Interviewer: The binder covers a mostly helical surface, with hydrophobic side chains flanked by polar and charged ones, on the lactose/cellobiose-specific IIA subunit of a Bacillota PTS system.

The target is: MEDIETLLMQIISYSGDCKSSCIEALDLFKEEDYSQANSKLESAYNSLLKAKKIHAKLLSESVDSSTMQISLFLVHAEDQMMSAETIITLVRKFLEIIKKEEGKSND

The starting 77-residue minibinder is: NDDDDEEREEIKALLEGIVGNAEQWIEVLEKMISILEKFMKKNNDKSEDLKELLIILKELLEMKKKRKEEIKEALNQ

The predicted pose of the binder on its target:
């Protein structure tokens, strides 16, 4: 079993990668590089998926052992992962809306 | 002393991480606002729904800026 602090740091790191990729996607979208913007959103999603897999492992091991301790780092890791999930969801839907409205205006 | 110093450094690092999270939210919201404003200006779109979205995004941005400042003040206490 990996050290719990290492797993929490990985969740934080992958969550940060997700948010950074979303920021890059917004920049690329503004430059009208839609192909690369979508590629960055896929990277963001993959990073979030990695964080979620580690988080699911921690939850599963906590139920089996009944020994997982609540800490400020655990709370922080949860917050970072939920923030990343909210951001990618918002960014993806926002860009879908803008792209759809561009189609209407061009017609 | 040495235990207290380690605890203070951990708390400071955690609070700085929370500030970083707020800064990322601010950056996302600022870029979303920029994209929406560019679209509305370029296309002369006066949709009330898009105007309402812009207001909501700006309100969210101000909320995140206020949260960041509150945490920065706590770091200075």
């Amino acid at each position: 079993m990996e050290d719990i602090e290492t797993l929490l740091m990985q969740i934080i790191s992958y969550s940060g990668d997700c948010k950074s990729s979303c920021i890059e996607a917004l920049d690329l979208f503004k430059e009208e590089d839609y192909s690369q913007a979508n590629s960055k959103l896929e990277s963001a999603y993959n990073s979030l998926l990695k964080a979620k897999k580690i988080h699911a492992k921690l939850l599963s091991e906590s139920v089996d052992s009944s020994t997982m301790q609540i800490s400020l780092f655990l709370v922080h890791a949860e917050d970072q992962m939920m923030s990343a999930e909210t951001i990618i969801t918002l960014v993806r839907k926002f860009l879908e809306i803008i792209k759809k409205e561009e189609g209407k205006s061009n017609d | 002393n040495d235990d207290d110093d380690e605890e203070r450094e951990e708390i400071k690092a955690l609070l700085e991480g929370i500030v970083g999270n707020a800064e990322q939210w601010i950056e996302v919201l600022e870029k979303m606002i920029s994209i929406l404003e560019k679209f509305m200006k370029k296309n002369n779109d006066k949709s009330e729904d898009l105007k309402e979205l812009l207001i909501i995004l700006k309100e969210l941005l101000e909320m995140k800026k206020k949260r960041k400042e509150e945490i920065k003040e706590a770091l200075n206490q």

How do they meet?

Designer: The binder's first helix runs from the target's Leu72 and His76, past Lys19, across a hydrophobic patch around Leu26 and Phe94, to Glu32 and Glu102. Every structure and outcome here is computed, not measured.

Interviewer: Is Gly17→Ser/Phe39→Ala/Leu53→Ala in the binder likely to strengthen binding?

Designer: No, it is predicted to be neutral, so the starting design stays. Ser17 gains a hydrogen bond to target His76, while the alanines give up packing against target Glu101, Glu102 and Phe94. Gains and losses may cancel.

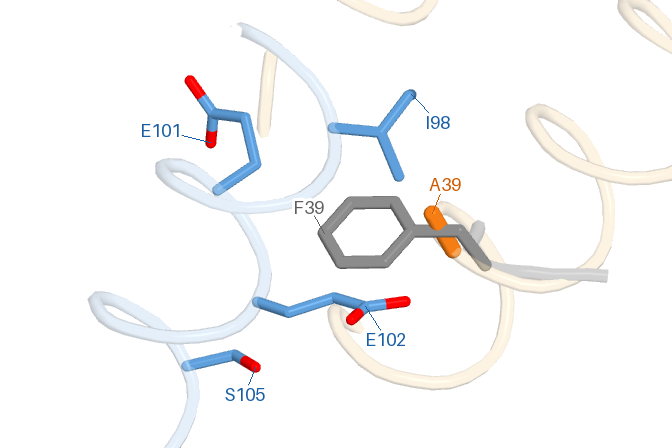
Phe39→Ala near target Ile98, Glu101, Glu102 and Ser105, with the old side chain gray, the new one orange and target residues blue. Each close-up shows one of several predicted models, with close polar atoms joined by dashes; only those that persist from model to model count as bonds in the text.

Interviewer: Does Leu29→Tyr/Asn43→Leu push affinity up or down?

Designer: Up, in the prediction, making this the running best. Tyr29 grazes target Leu90, where leucine had no steady contact, and position 43 moves from target Ser105 to Glu101. Binder Lys38 and Lys42 gain salt bridges to target Glu32 and Glu102, respectively. Neither change can take sole credit.

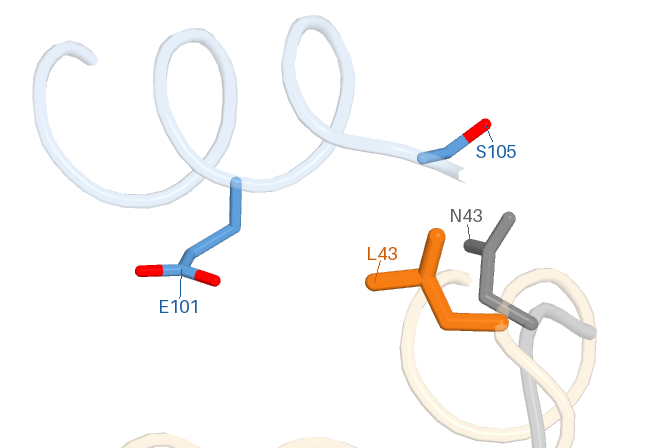
Asn43→Leu near target Glu101 and Ser105.

Interviewer: What happens to binding with Ile35→Lys?

Designer: Predicted binding falls sharply. Ile35 nestles among target Leu26, Phe29, Lys30 and Phe94, and with lysine the binder cannot be placed reliably. Burying a charge there is probably costly.

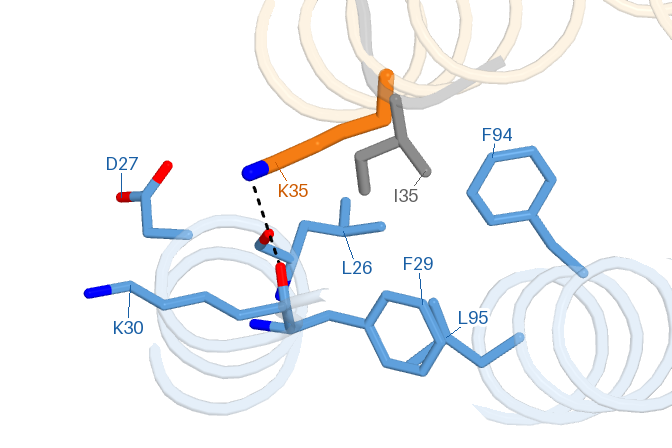
Ile35→Lys near target Leu26, Phe29, Lys30 and Phe94.

Interviewer: How would you evaluate Ile35→Met?

Designer: Computed affinity again drops steeply, with no trustworthy bound arrangement. Methionine is hydrophobic, so charge cannot explain both results. The site seems to need isoleucine's compact, branched shape, and Ile35 stays.

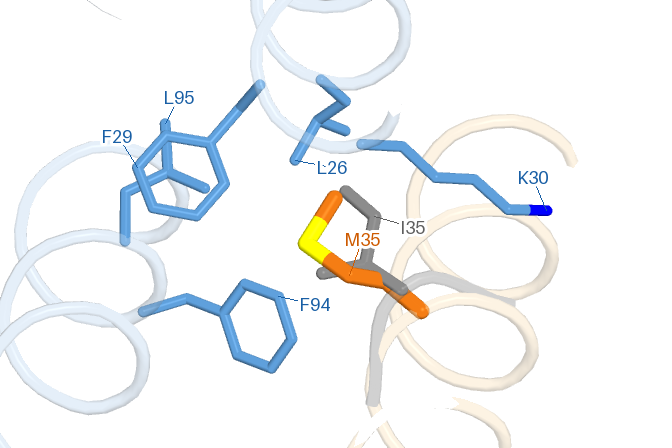
Ile35→Met near target Leu26, Phe29, Lys30 and Phe94.

Interviewer: Is Lys31→Arg a downgrade from the running best?

Designer: No, a predicted lateral move, and lysine stays. Either side chain lies against target Ile23 and Leu26 and forms a salt bridge with Asp27, so both appear to do the same job.

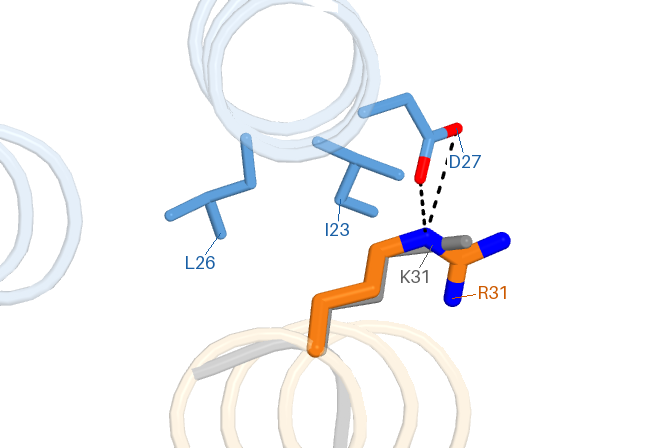
Lys31→Arg near target Ile23, Leu26 and Asp27.

Interviewer: Is Asn21→Asp likely to strengthen binding?

Designer: Yes, that is the prediction, and it joins the running best. A hydrogen bond to target Lys19 becomes a salt bridge, while contacts with Gln80 and Ser83 persist. The charge pairing seems to outweigh repulsion from the target's nearby Asp79.

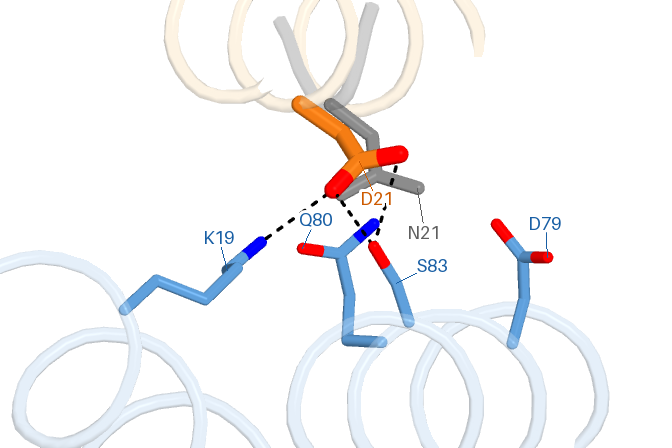
Asn21→Asp near target Lys19, Asp79, Gln80 and Ser83.

Interviewer: Which way does Leu14→Ile move affinity?

Designer: Up, as modelled, so it is carried forward. Both side chains rest on target Leu72 and His76, but binder Ile11 now also meets Leu72. The different branching may improve the local fit.

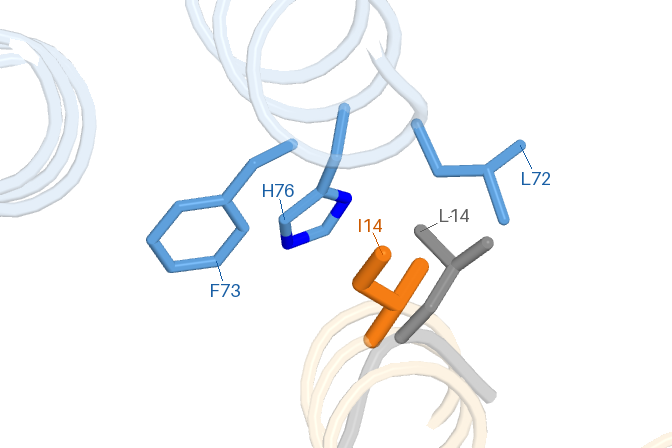
Leu14→Ile near target Leu72, Phe73 and His76.

Interviewer: Suppose I introduce Ile11→Val/Asp21→Leu/Met32→Gln. What happens?

Designer: Predicted binding decreases greatly, so the variant is dropped. Val11 only brushes target Leu72, Leu21 loses the salt bridge to target Lys19 and the hydrogen bond to Ser83, and polar Gln32 lacks methionine's contact with target Leu90. Any of these could contribute.

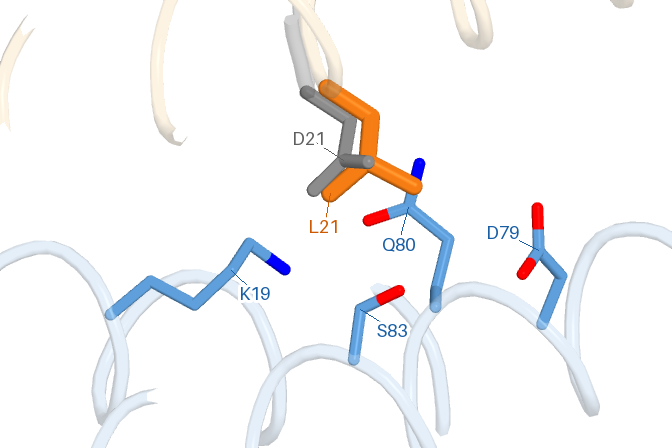
Asp21→Leu near target Lys19, Asp79, Gln80 and Ser83.

Interviewer: Evaluate the effect of Leu36→Phe.

Designer: Modelled affinity decreases, and leucine stays. The ring reaches target Leu26 as well as Phe94, but the binder shifts. Despite new contacts nearby, its Ile14 leaves target His76 and its Asp21 loses the salt bridge to target Lys19. The extra bulk probably displaces the helix.

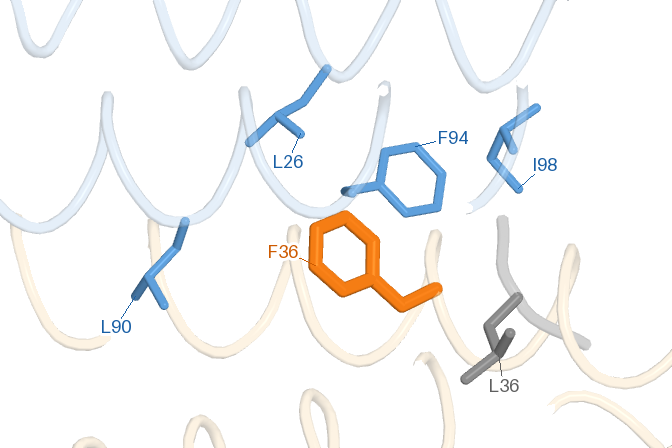
Leu36→Phe near target Leu26, Leu90, Phe94 and Ile98.

Interviewer: Should Glu10→Leu/Trp25→Thr/Tyr29→Met count as a downgrade?

Designer: Yes, a large predicted one, so it is set aside. Trp25 hydrogen-bonds to target Ser83 and covers Thr86, Ile87 and Leu90, whereas threonine reaches only Ile87. Binder positions 10 and 29 lose faint contacts. Removing the broad ring is a plausible cause, though it is not isolated.

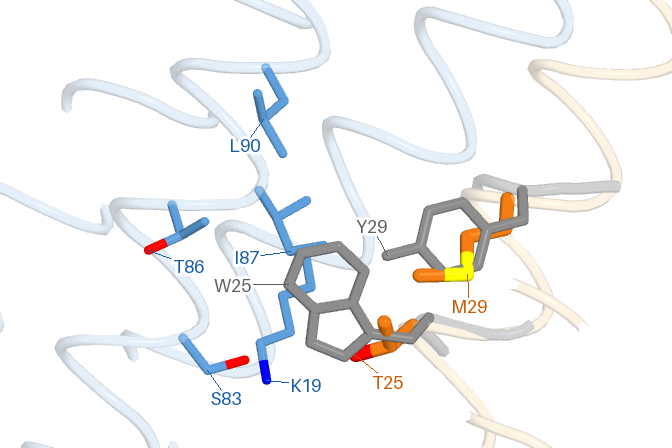
Trp25→Thr/Tyr29→Met near target Ser83, Thr86, Ile87 and Leu90.

Interviewer: Is Val28→Leu likely to tighten binding?

Designer: No, it is expected to weaken it, so valine stays. Leucine keeps target Leu26 and Ile87 but loses Ile23, and binder Trp25 comes away from target Leu90. The longer side chain may not fit.

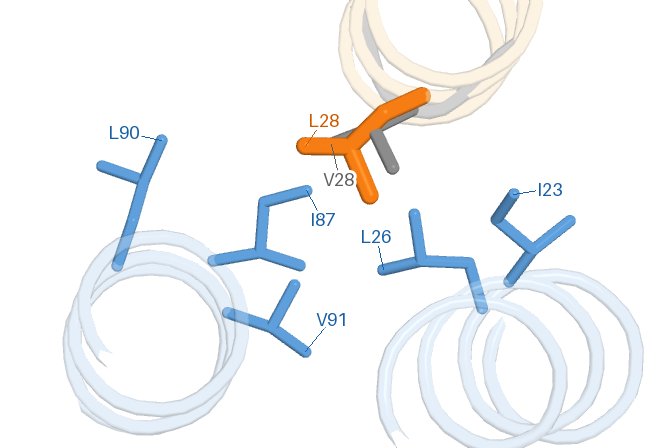
Val28→Leu near target Ile23, Leu26, Ile87 and Leu90.

Interviewer: Does Tyr29→Phe send affinity up or down?

Designer: Neither, by the prediction, and tyrosine remains. Both rings just skim target Leu90, suggesting that the hydroxyl adds little.

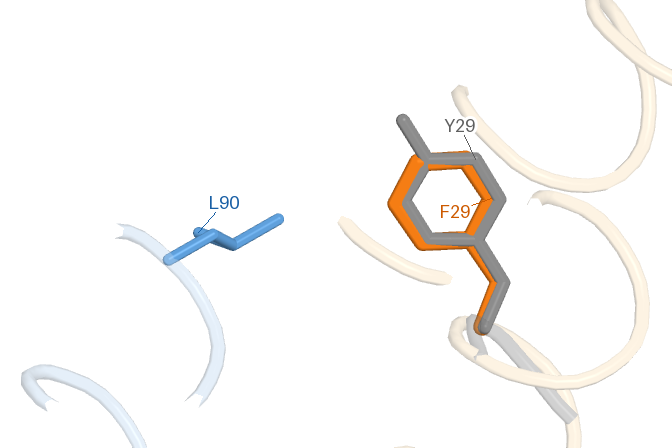
Tyr29→Phe near target Leu90.

Interviewer: What happens with Glu10→Ala/Ile11→Met/Leu43→Gln?

Designer: Predicted binding stays put, as does the running best. Ala10 loses a glancing contact with target Phe73, Met11 keeps target Leu72, and position 43 trades packing against target Glu102 for a hydrogen bond to Ser105. These edges of the interface look tolerant.

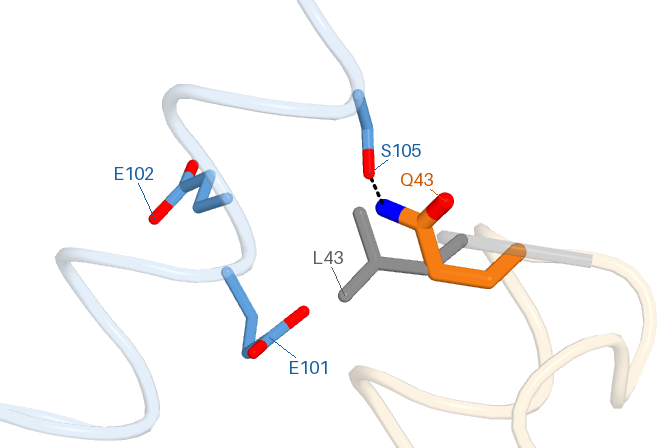
Leu43→Gln near target Glu101, Glu102 and Ser105.

Interviewer: How do you assess Glu10→Leu/Ala13→Phe/Lys42→Arg?

Designer: Computed affinity increases, giving a new running best. Leu10 settles against target Phe73, Phe13 reaches target Met9 where alanine had no steady partner, and Arg42 preserves the salt bridges to target Glu32 and Glu102. Wider hydrophobic coverage may explain the gain, but the changes come together.

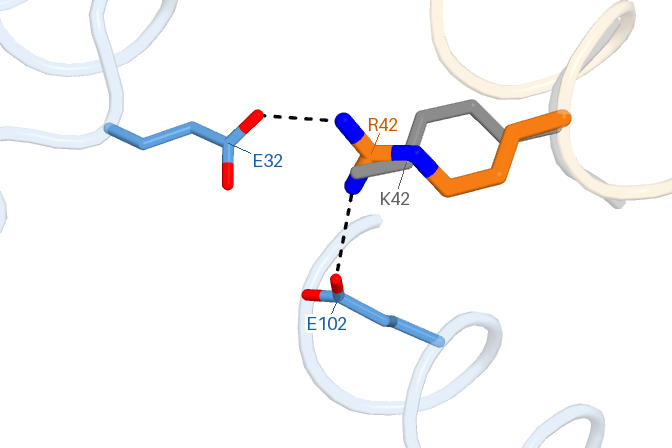
Lys42→Arg near target Glu32 and Glu102.

Interviewer: Is Met63→Glu a step down?

Designer: No, essentially a sideways move in the prediction, and it is not kept. This position lies on the binder's second helix, and neither side chain steadily touches the target.

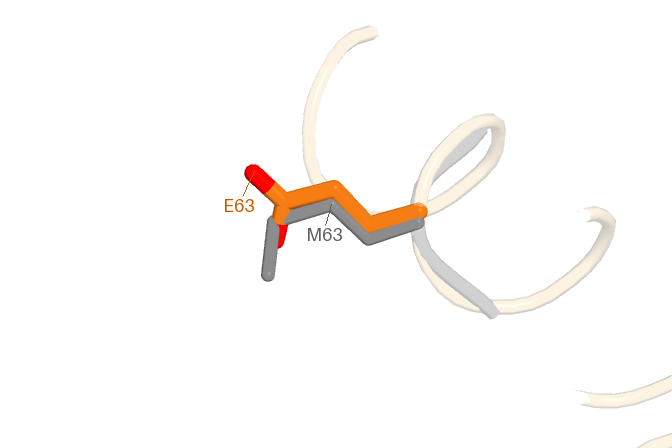
Met63→Glu, with no target residue close enough to draw.

Interviewer: Is Asp21→His/Val28→Ala/Leu43→Ile likely to strengthen binding?

Designer: No, predicted binding is far weaker, and the running best stands. His21 hydrogen-bonds to target Lys19 and Gln80 but lacks the salt bridge. Ala28 loses target Ile23 and Leu26, while Ile43 meets target Ser105, as leucine does in the running best. Lost charge pairing and packing may both matter.

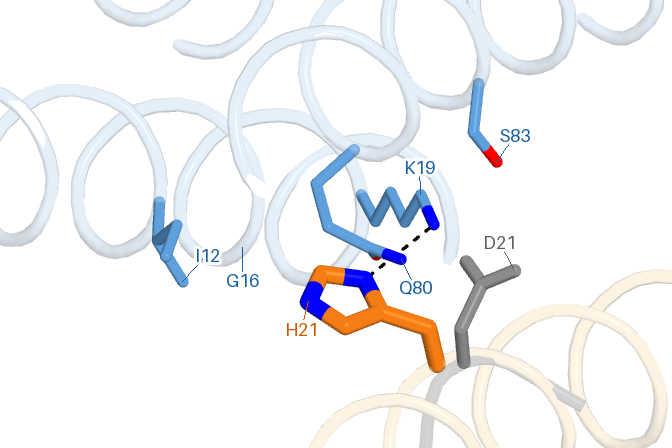
Asp21→His near target Lys19, Gln80 and Ser83.

Interviewer: Does Gln24→Ala raise or lower affinity?

Designer: Neither, as modelled, so glutamine stays. Alanine gives up the hydrogen bond to target Lys19 and most of the packing against Lys19 and Ile23. Those contacts apparently contribute little.

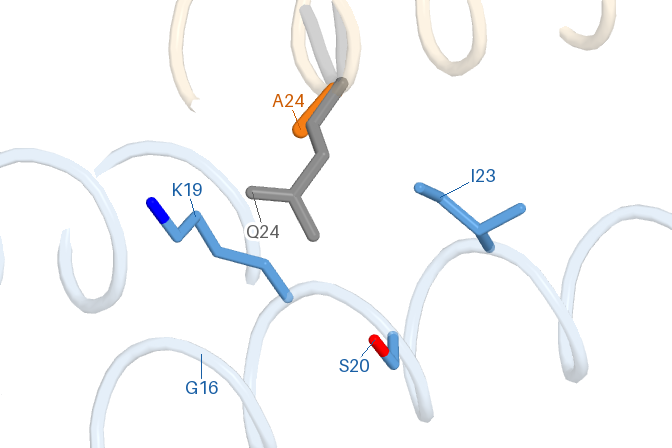
Gln24→Ala near target Gly16, Lys19, Ser20 and Ile23.

Interviewer: Which design is best overall?

Designer: The one carrying Glu10→Leu/Ala13→Phe/Leu14→Ile/Asn21→Asp/Leu29→Tyr/Lys42→Arg/Asn43→Leu. It is predicted to bind far better than the start, with a confidently modelled interface.

Its sequence is: NDDDDEERELIKFILEGIVGDAEQWIEVYEKMISILEKFMKRLNDKSEDLKELLIILKELLEMKKKRKEEIKEALNQ

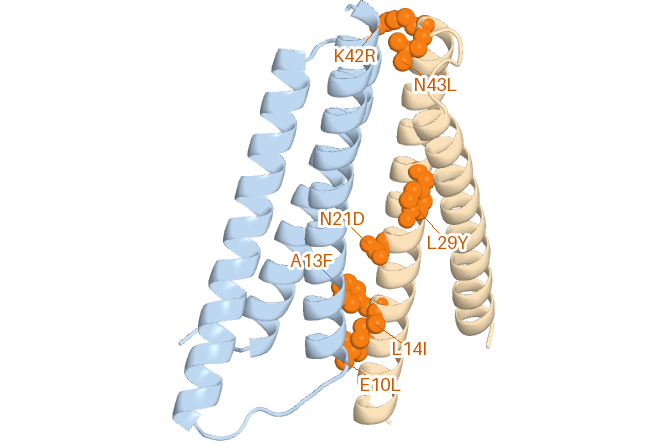
The whole final complex, with the target pale blue, the binder pale orange and side chains that differ from the start as orange spheres.

Interviewer: What does this target want from a binder?

Designer: The predictions favor a helix with a closely fitted hydrophobic face: Val28, Ile35 and Leu36, probably supported by Trp25 and Met32, against the target's patch around Leu26, Ile87 and Phe94. They also favor aspartate at 21, opposite target Lys19, and isoleucine at 14, against target Leu72 and His76.

Hydrophobic side chains at binder positions 10 and 13 may usefully extend that face, and positive ones at 31, 38 and 42 pair with the target's acidic residues. Binder positions 24 and 63 show some latitude. The predictions argue against extra bulk at 28 or 36, long flexible replacements at 35, and combinations that remove the charge at 21 or the ring at 25.